# Fitting a nanobody to a helical surface of an arachnid histone acetyltransferase

The surface in question belongs to a histone acetyltransferase from an arachnid and is made of short helices and their adjoining loops. The sequence used here may be just one domain of the enzyme, and the binder is a nanobody (VHH).

Target sequence: MVKGHYLCIKLDVKDHKLYCQNLCLMAKLFLDHKTLYFDVEPFLFYVLTECDKHGAHLVGYFSKEKESPDGNNVACILTLPPYQRKGFGKFLIAFSYELTKKEHAIGSPEKPLSYLGKLSYRSYGSWVIMDILKGYRGALSVKGLSHMSSITQCDIISTF

Starting nanobody: QVQLVESGGGLVQPGGSLRLSCAASGFTFNYGVMGWFRQDPGKEREFVAALMLGVPLRAYADSVKGRFTISRDNAKNTLYLQMNNPKPEDTAVYYCARLTLRKTSKGYELLEYWGQGTQVTVSS

Co-folded model of the target and the binder:
Amino acid sequence: MVKGHYLCIKLDVKDHKLYCQNLCLMAKLFLDHKTLYFDVEPFLFYVLTECDKHGAHLVGYFSKEKESPDGNNVACILTLPPYQRKGFGKFLIAFSYELTKKEHAIGSPEKPLSYLGKLSYRSYGSWVIMDILKGYRGALSVKGLSHMSSITQCDIISTF
Amino acid sequence: QVQLVESGGGLVQPGGSLRLSCAASGFTFNYGVMGWFRQDPGKEREFVAALMLGVPLRAYADSVKGRFTISRDNAKNTLYLQMNNPKPEDTAVYYCARLTLRKTSKGYELLEYWGQGTQVTVSS
């Protein structure tokens, strides 16, 4: 029995400008510090949907600067209220760090984070640290943890 | 001064149970990682289980998952390892450990604290 399908779709703004703008406007309802709604061309959007016989239903998304001078791997991230506290936020965060690892980089979300965002990132970072600890064979360092996880040293420190 | 003191080790029969304790002093149970490792003579120390003090997250080695349970009592500053259905291969010295951060003039250091160990022997 198939238990529902989730699809994370990369959107290039050139082909989906209005949709991405509408995502930004909707996200403003939940994110106090969000300021960009119209000028979406510098970003990639990664949209998580739940697919069933009625179509693809928005679960959440994150945006990412195509080229981030500040080393941000996420510009904006949101899980819609019906899907919160069900692991989808952690999935989106994990996905963003997997992209960062494939880029051979270390990254951090754009700050400030919402209250729920802070909790989700700390939970994710804690999980990553514990997973690394399973293979622990010697001395660890903050720099070592950062390199293994693609999480910045500052964010590793904040997770503790 | 941080101290970790293990207790509760001893002889146990396969299929029985044993509870290890780690009494902690010199810090408050509020952040960092605490866990259990074990070591046979002449071998490398092996991860058993850990928890994060600041969030409800636990991790277990595959070899003990479903049999061992890590827990804590914040009022007593004590970490526990409940060992159910132990097997002869679980025989080892069990160590309590803490990983935490210390701010220095050069940045943050990751510090490791270890207890003295407690022997667990599972006899067939």

Nothing here rests on a binding measurement; every structure and outcome is a prediction. Numbering runs sequentially along each chain and follows no antibody scheme. Each design is made from, and compared with, the best one so far, which I call the parent. Substitutions are always in the binder.

## The CDR loops

The starting nanobody has no reliably modelled position on the target, so its residues have no contacts to report. The first design, V33T, gives a CDR1 valine a hydroxyl in place of a methyl group. The variant shows poorer predicted binding. Its placement is also uncertain, so no contact explains the loss.

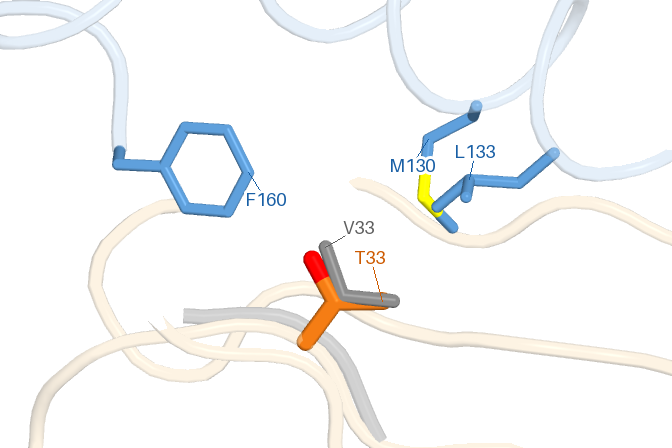
V33T near target M130, L133 and F160, with the old side chain in gray, the new one in orange and target residues in blue. These views use one predicted model apiece and draw its polar contacts as dashes; a bond that most other predictions lack is treated as absent in the text.

L110K puts a positive charge on a hydrophobic CDR3 position. This design is predicted to bind more loosely than the parent. Losing a greasy side chain may be the cost, but without a dependable pose that is a guess.

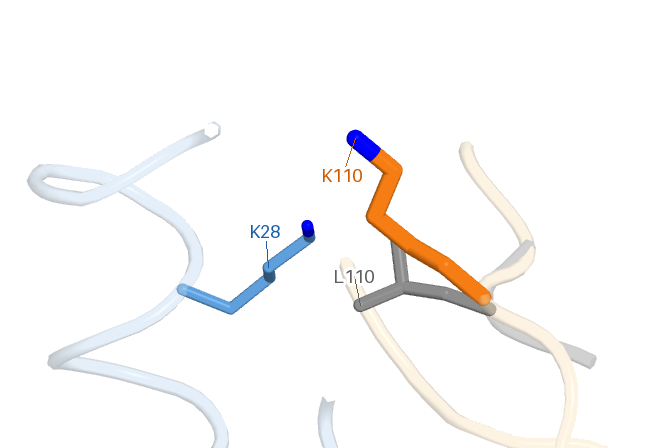
L110K and target K28, with the old binder laid onto the new pose.

L101M trades another CDR3 leucine for the more flexible methionine. Checked in silico, it looks like a downgrade. The complex remains too uncertain to say why.

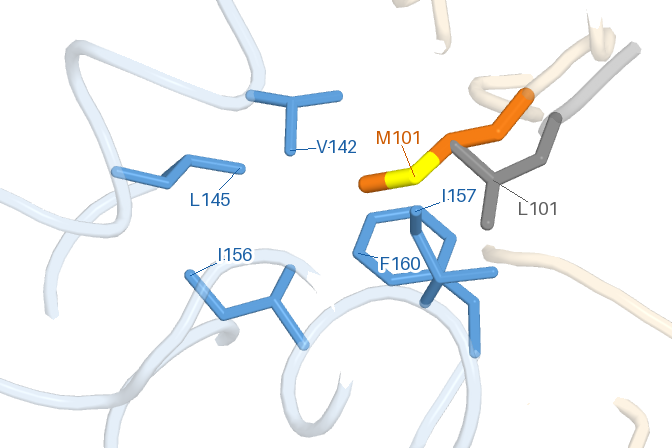
L101M with target V142, L145, I156, I157 and F160.

G32W replaces a CDR1 glycine with the largest side chain available. The variant shows weaker computed binding and still finds no settled position on the target.

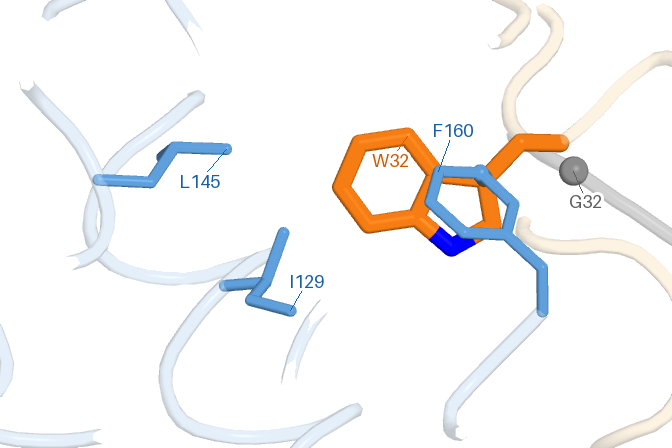
G32W with target I129, L145 and F160.

M52A cuts a CDR2 methionine back to a methyl group. The expected result is a looser hold on the target, again with no trustworthy contacts to interpret.

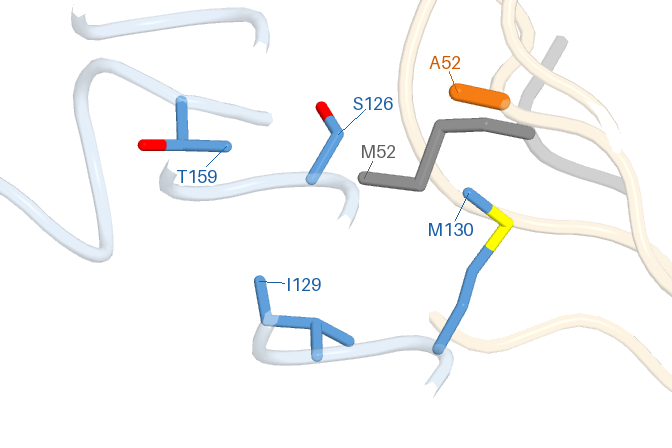
M52A with target S126, I129, M130 and T159.

K103S swaps a long, charged CDR3 side chain for a short polar one. In silico this is a step down, and the unresolved pose offers no explanation.

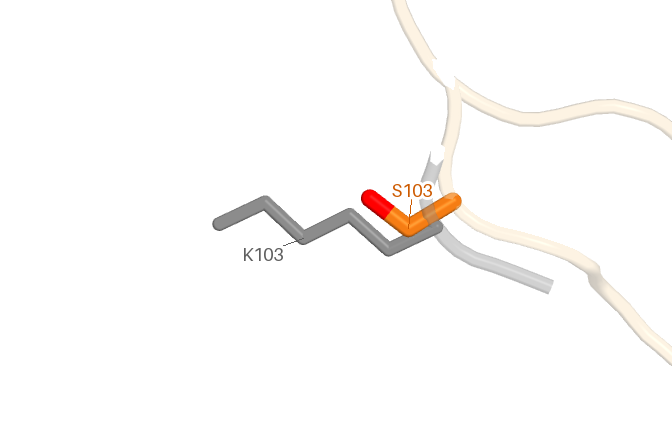
K103S, with no target residue close enough to be drawn.

E112M replaces a CDR3 glutamate with an uncharged side chain of similar length. The variant shows far better predicted binding and becomes the parent. The nanobody now takes up a well-defined pose, with M112 resting against target Y136. Methionine sits comfortably on an aromatic ring, whereas a carboxylate is costly to take out of water, so the glutamate may have been keeping this face from closing onto the target.

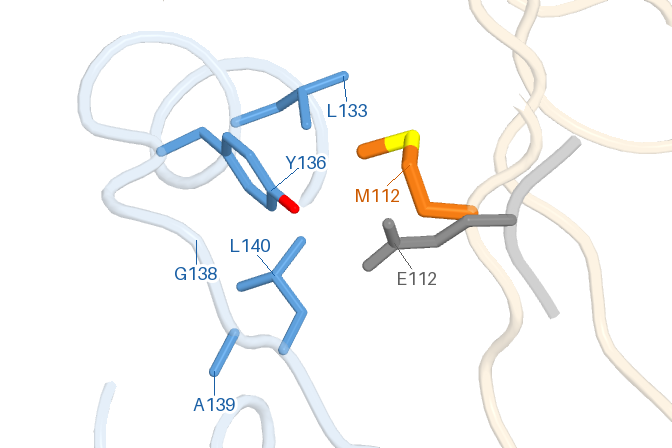
E112M with target L133, Y136, G138, A139 and L140.

## Around target M130 and F160

V33W enlarges a CDR1 valine that touches target M130 in the parent. This design is predicted to bind much more loosely. The tryptophan hydrogen bonds to target S126 and lies against S126, M130 and F160, but the whole pose shifts. Binder L99 picks up target L133, and binder Y108 meets target V142, including through a hydrogen bond between their backbones. Meanwhile the binder's framework pulls away: F37 loses target L133 and Y136, and F47 loses L133. The indole probably fits only by moving the nanobody off a better seat.

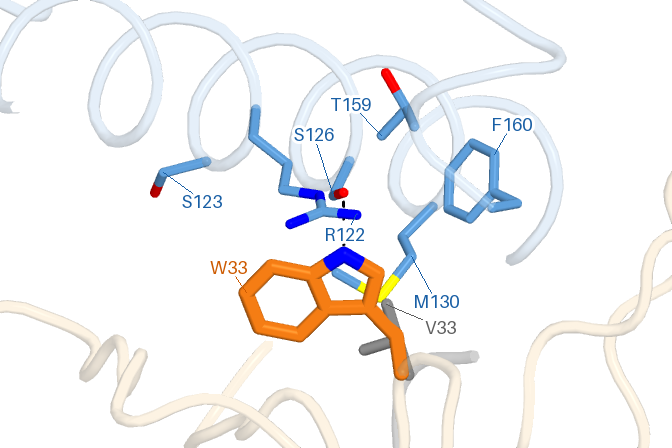
V33W with target R122, S126, M130 and F160, the old binder laid onto the new pose.

M52I puts a branched side chain where the methionine lies against target S126 and M130. Computationally, it looks like a large downgrade. Isoleucine reaches the same target residues, while binder V33 loses its contact with M130. Branching close to the backbone may disturb the neighbouring packing, though the contacts hardly account for so large a drop.

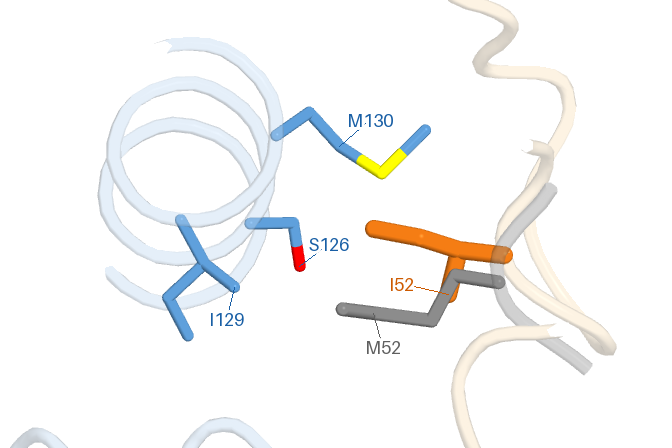
M52I with target S126, I129 and M130.

Y31S + V55L + A59V + L99D changes all three CDRs. In the parent, Y31 meets target F160, V55 grazes R122 and S126, A59 touches M130, and L99 sits against L140 and F160. The variant shows far poorer predicted binding, and the defined pose disappears. L99D is a natural suspect, since it brings a charge up to hydrophobic side chains, but Y31S also removes a partner of target F160, and the effects cannot be separated.

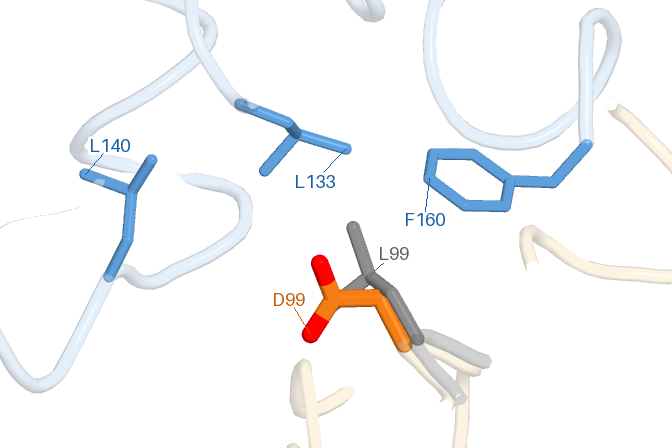
L99D with target L133, L140 and F160.

V33L + M52S + G54E + Y108L also spans the loops. V33 and M52 both contact target M130, with M52 reaching S126 too; G54 brushes target R122, and Y108 leans on I157. The design is predicted to bind about as well as the parent, which stays.

L33 spreads over target I129, M130 and F160, while S52 only skims its former partners. E54 forms a salt bridge with target R122, and L108 keeps I157. Elsewhere, binder L57 gains target S123, and target L133 exchanges binder F37 for L99. Gains and losses may cancel, with the larger residue at 33 perhaps making up for the smaller one at 52.

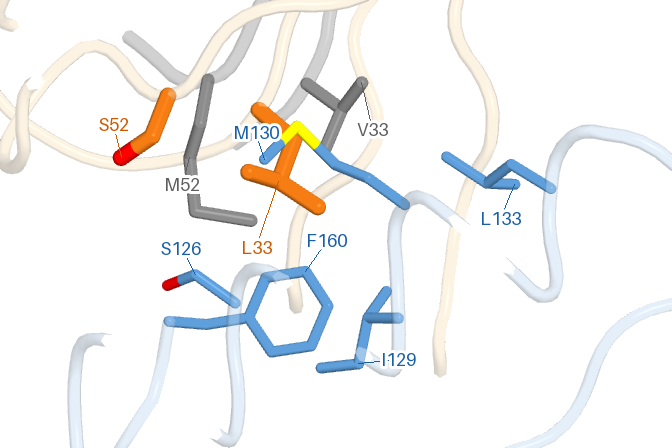
V33L + M52S with target S126, I129, M130, L133 and F160.

In A50G + G54R + L99V + L110F, the outgoing A50 touches target M130, G54 lies just within reach of R122, and L99 meets L140 and F160. Binder L110 nestles among target L140, S141, V142, L145 and F160. The in silico check points to a large downgrade.

G50 nearly lets go of target M130. V99 contacts target L133 in place of its earlier partners, and binder F37 loses L133. R54 lies against target F160 and hydrogen bonds to the backbone of S158 and F160, but it also brings a positive charge close to target R122. F110 keeps the leucine's partners, and binder V55 gains R122. Charge repulsion and thinner hydrophobic packing are both plausible causes, and neither is isolated.

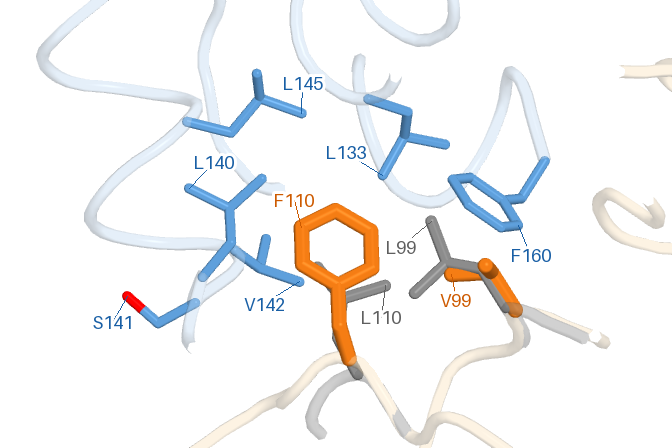
L110F + L99V with target L133, L140, S141, V142, L145 and F160.

## CDR2 along the target helix

L57Y places an aromatic ring where leucine contacts target S126 and M130. The variant shows better predicted binding, so L57Y joins E112M in the parent. Tyrosine retains those partners and extends to target W127. Binder M52 also gains target T159 and F160, and V55 gains R122, although F37 loses L133. The likely benefit is that the broader ring covers more of the helix and gives the target tryptophan an aromatic neighbour.

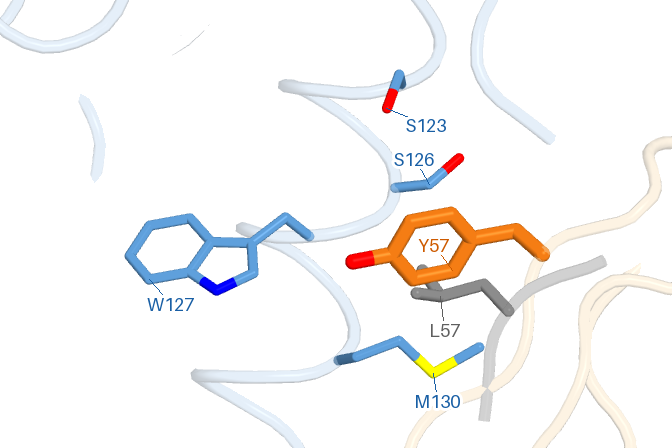
L57Y with target S123, S126, W127 and M130.

A59G removes a methyl group that touches target M130. This design is expected to bind much like the parent and is not kept. Glycine hardly reaches M130, binder V33 loses that residue as well, and M52 loses target F160. These small contacts appear dispensable here.

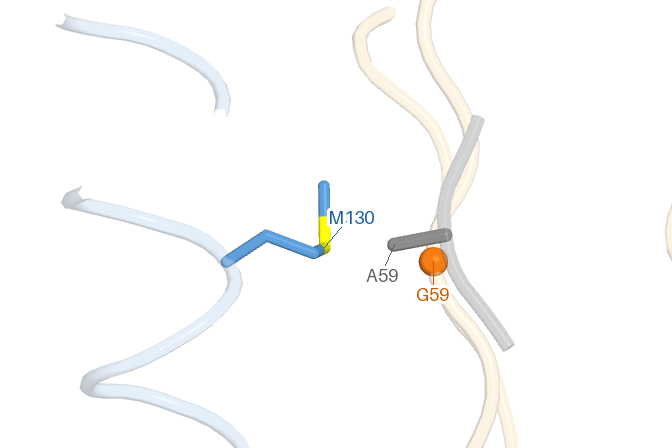
A59G with target M130.

G54D adds a negative charge at the glycine that grazes target R122. Checked computationally, it looks like a downgrade. The aspartate does form a salt bridge with R122, but binder V55 loses that arginine, and Y31 and M52 both lose target F160. A salt bridge near solvent often earns little, and it may not repay the disturbed packing. That fits G54E, whose bridge comes with no net gain in its combination.

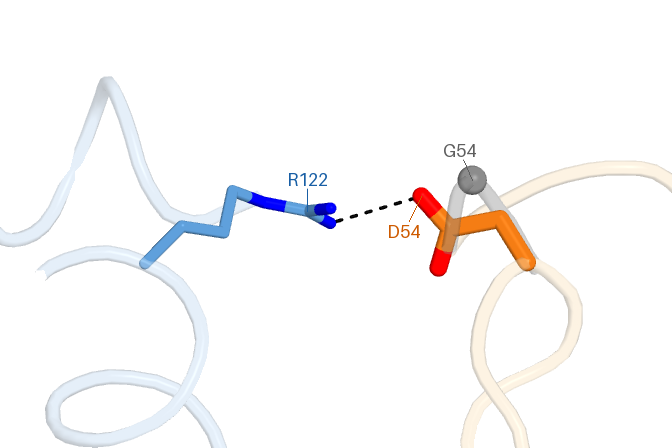
G54D with target R122.

## The target's L140 loop and C-terminal end

L110F, now on its own, enlarges the leucine that sits among target L140, S141, V142, L145 and F160. The variant shows essentially unchanged predicted binding, and the parent keeps leucine. Phenylalanine meets the same residues, while binder M52 loses target F160. The site seems to accept either hydrophobic shape, which suggests that L110F alone is not behind the drop in the earlier combination, although the parent differs.

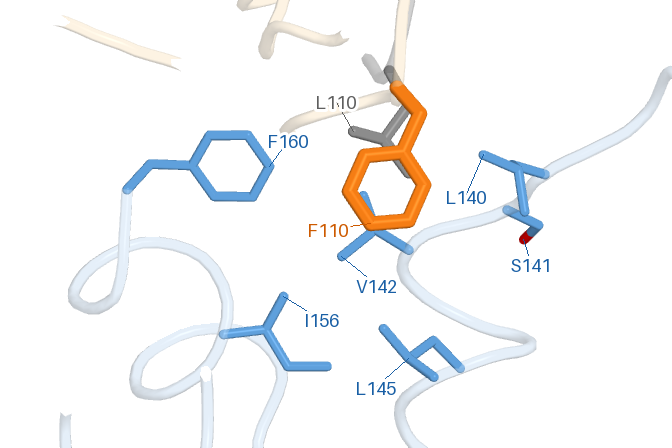
L110F with target L140, S141, V142, L145, I156 and F160.

F29D + L51F + L99I + Y108R mixes central and peripheral positions. F29 has no consistent target contact, L51 only brushes target M130, L99 now touches L133, L140 and F160, and Y108 rests on I157. The design is predicted to bind more tightly, and all four substitutions are carried forward.

D29 still has no steady partner, and F51 remains marginal. I99 keeps target L133 and F160 but drops L140, and R108 still lies against I157, presumably through its aliphatic stem. CDR2 rearranges: the backbone of binder L53 gains a hydrogen bond to target R122 and V55 settles on S126, while A50 and M52 lose M130 and Y57 loses S126. Better seating of the loops could be the reason, but the contacts give no clear answer and no single substitution can take the credit.

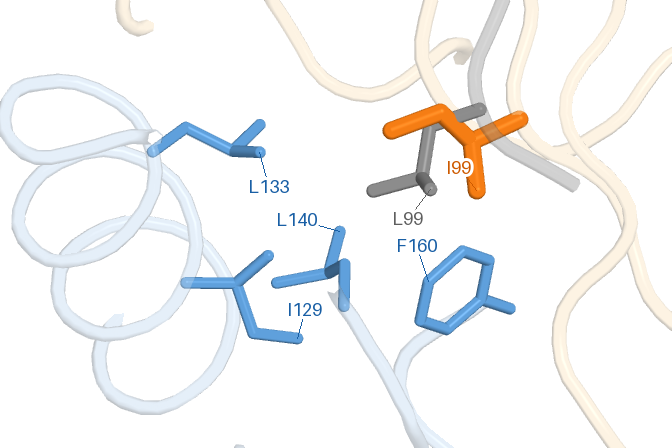
L99I with target I129, L133, L140 and F160.

G32W is tried on this parent, where the glycine makes only glancing contact with target F160. In silico, it looks like a large downgrade. The tryptophan reaches target I129, L145 and F160, but binder Y31 loses F160, and M52 moves from target T159 and F160 over to S126, I129 and M130. The ring probably displaces its neighbours, or the loop may need glycine's backbone freedom. Either would be compatible with the loss G32W also causes in the starting nanobody.

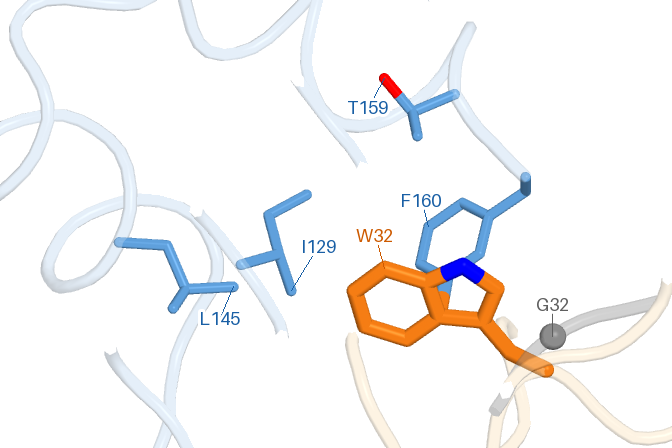
G32W with target I129, L145, T159 and F160.

## The whole interface

The best design is F29D + L51F + L57Y + L99I + Y108R + E112M. It has a confidently modelled interface and is predicted to bind far better than the starting nanobody.

Final sequence: QVQLVESGGGLVQPGGSLRLSCAASGFTDNYGVMGWFRQDPGKEREFVAAFMLGVPYRAYADSVKGRFTISRDNAKNTLYLQMNNPKPEDTAVYYCARITLRKTSKGRELLMYWGQGTQVTVSS

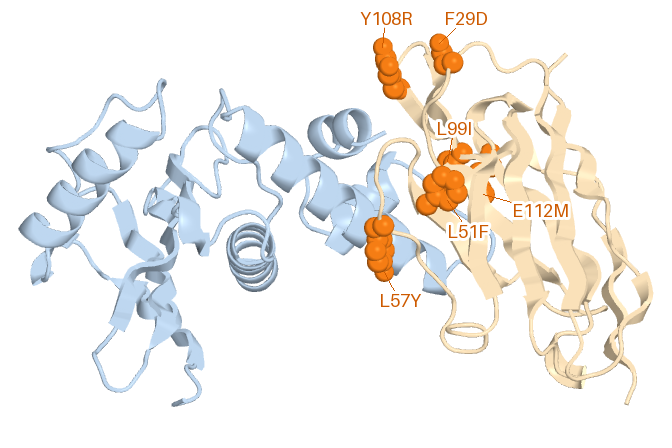
The whole final complex, with the target in pale blue, the binder in pale orange and side chains that differ from the start as orange spheres.

The predictions favor a broad, mostly hydrophobic binder face. The clearest preferences are an uncharged, nonpolar side chain such as methionine at 112, which joins framework F37 and W114 around target Y136, and an aromatic such as tyrosine at 57, covering target W127 and M130. The framework extends this face, with F47 on target L133 and K134 and E44 against R137.

Target F160 is the other hub, surrounded by binder Y31, V33, M52, I99, L101 and L110. Here the predictions favor medium-sized aliphatic residues at 33 and 99 and keeping leucine at 101, while either leucine or phenylalanine serves at 110. Methionine at 52 beats both single replacements tried. Hydrogen bonds sit at the edges, from the backbone of binder L53 to target R122 and from binder E109 to the backbone of target V142.

The predictions argue against tryptophan at 32 or 33, threonine at 33, isoleucine or alanine at 52 and lysine at 110, and less directly against a charge at 99. Position 54 is best left as glycine, since no design with a charge there improves on its parent. On this surface, a new salt bridge or a bigger ring tends not to improve predicted binding when it unsettles the packing already in place.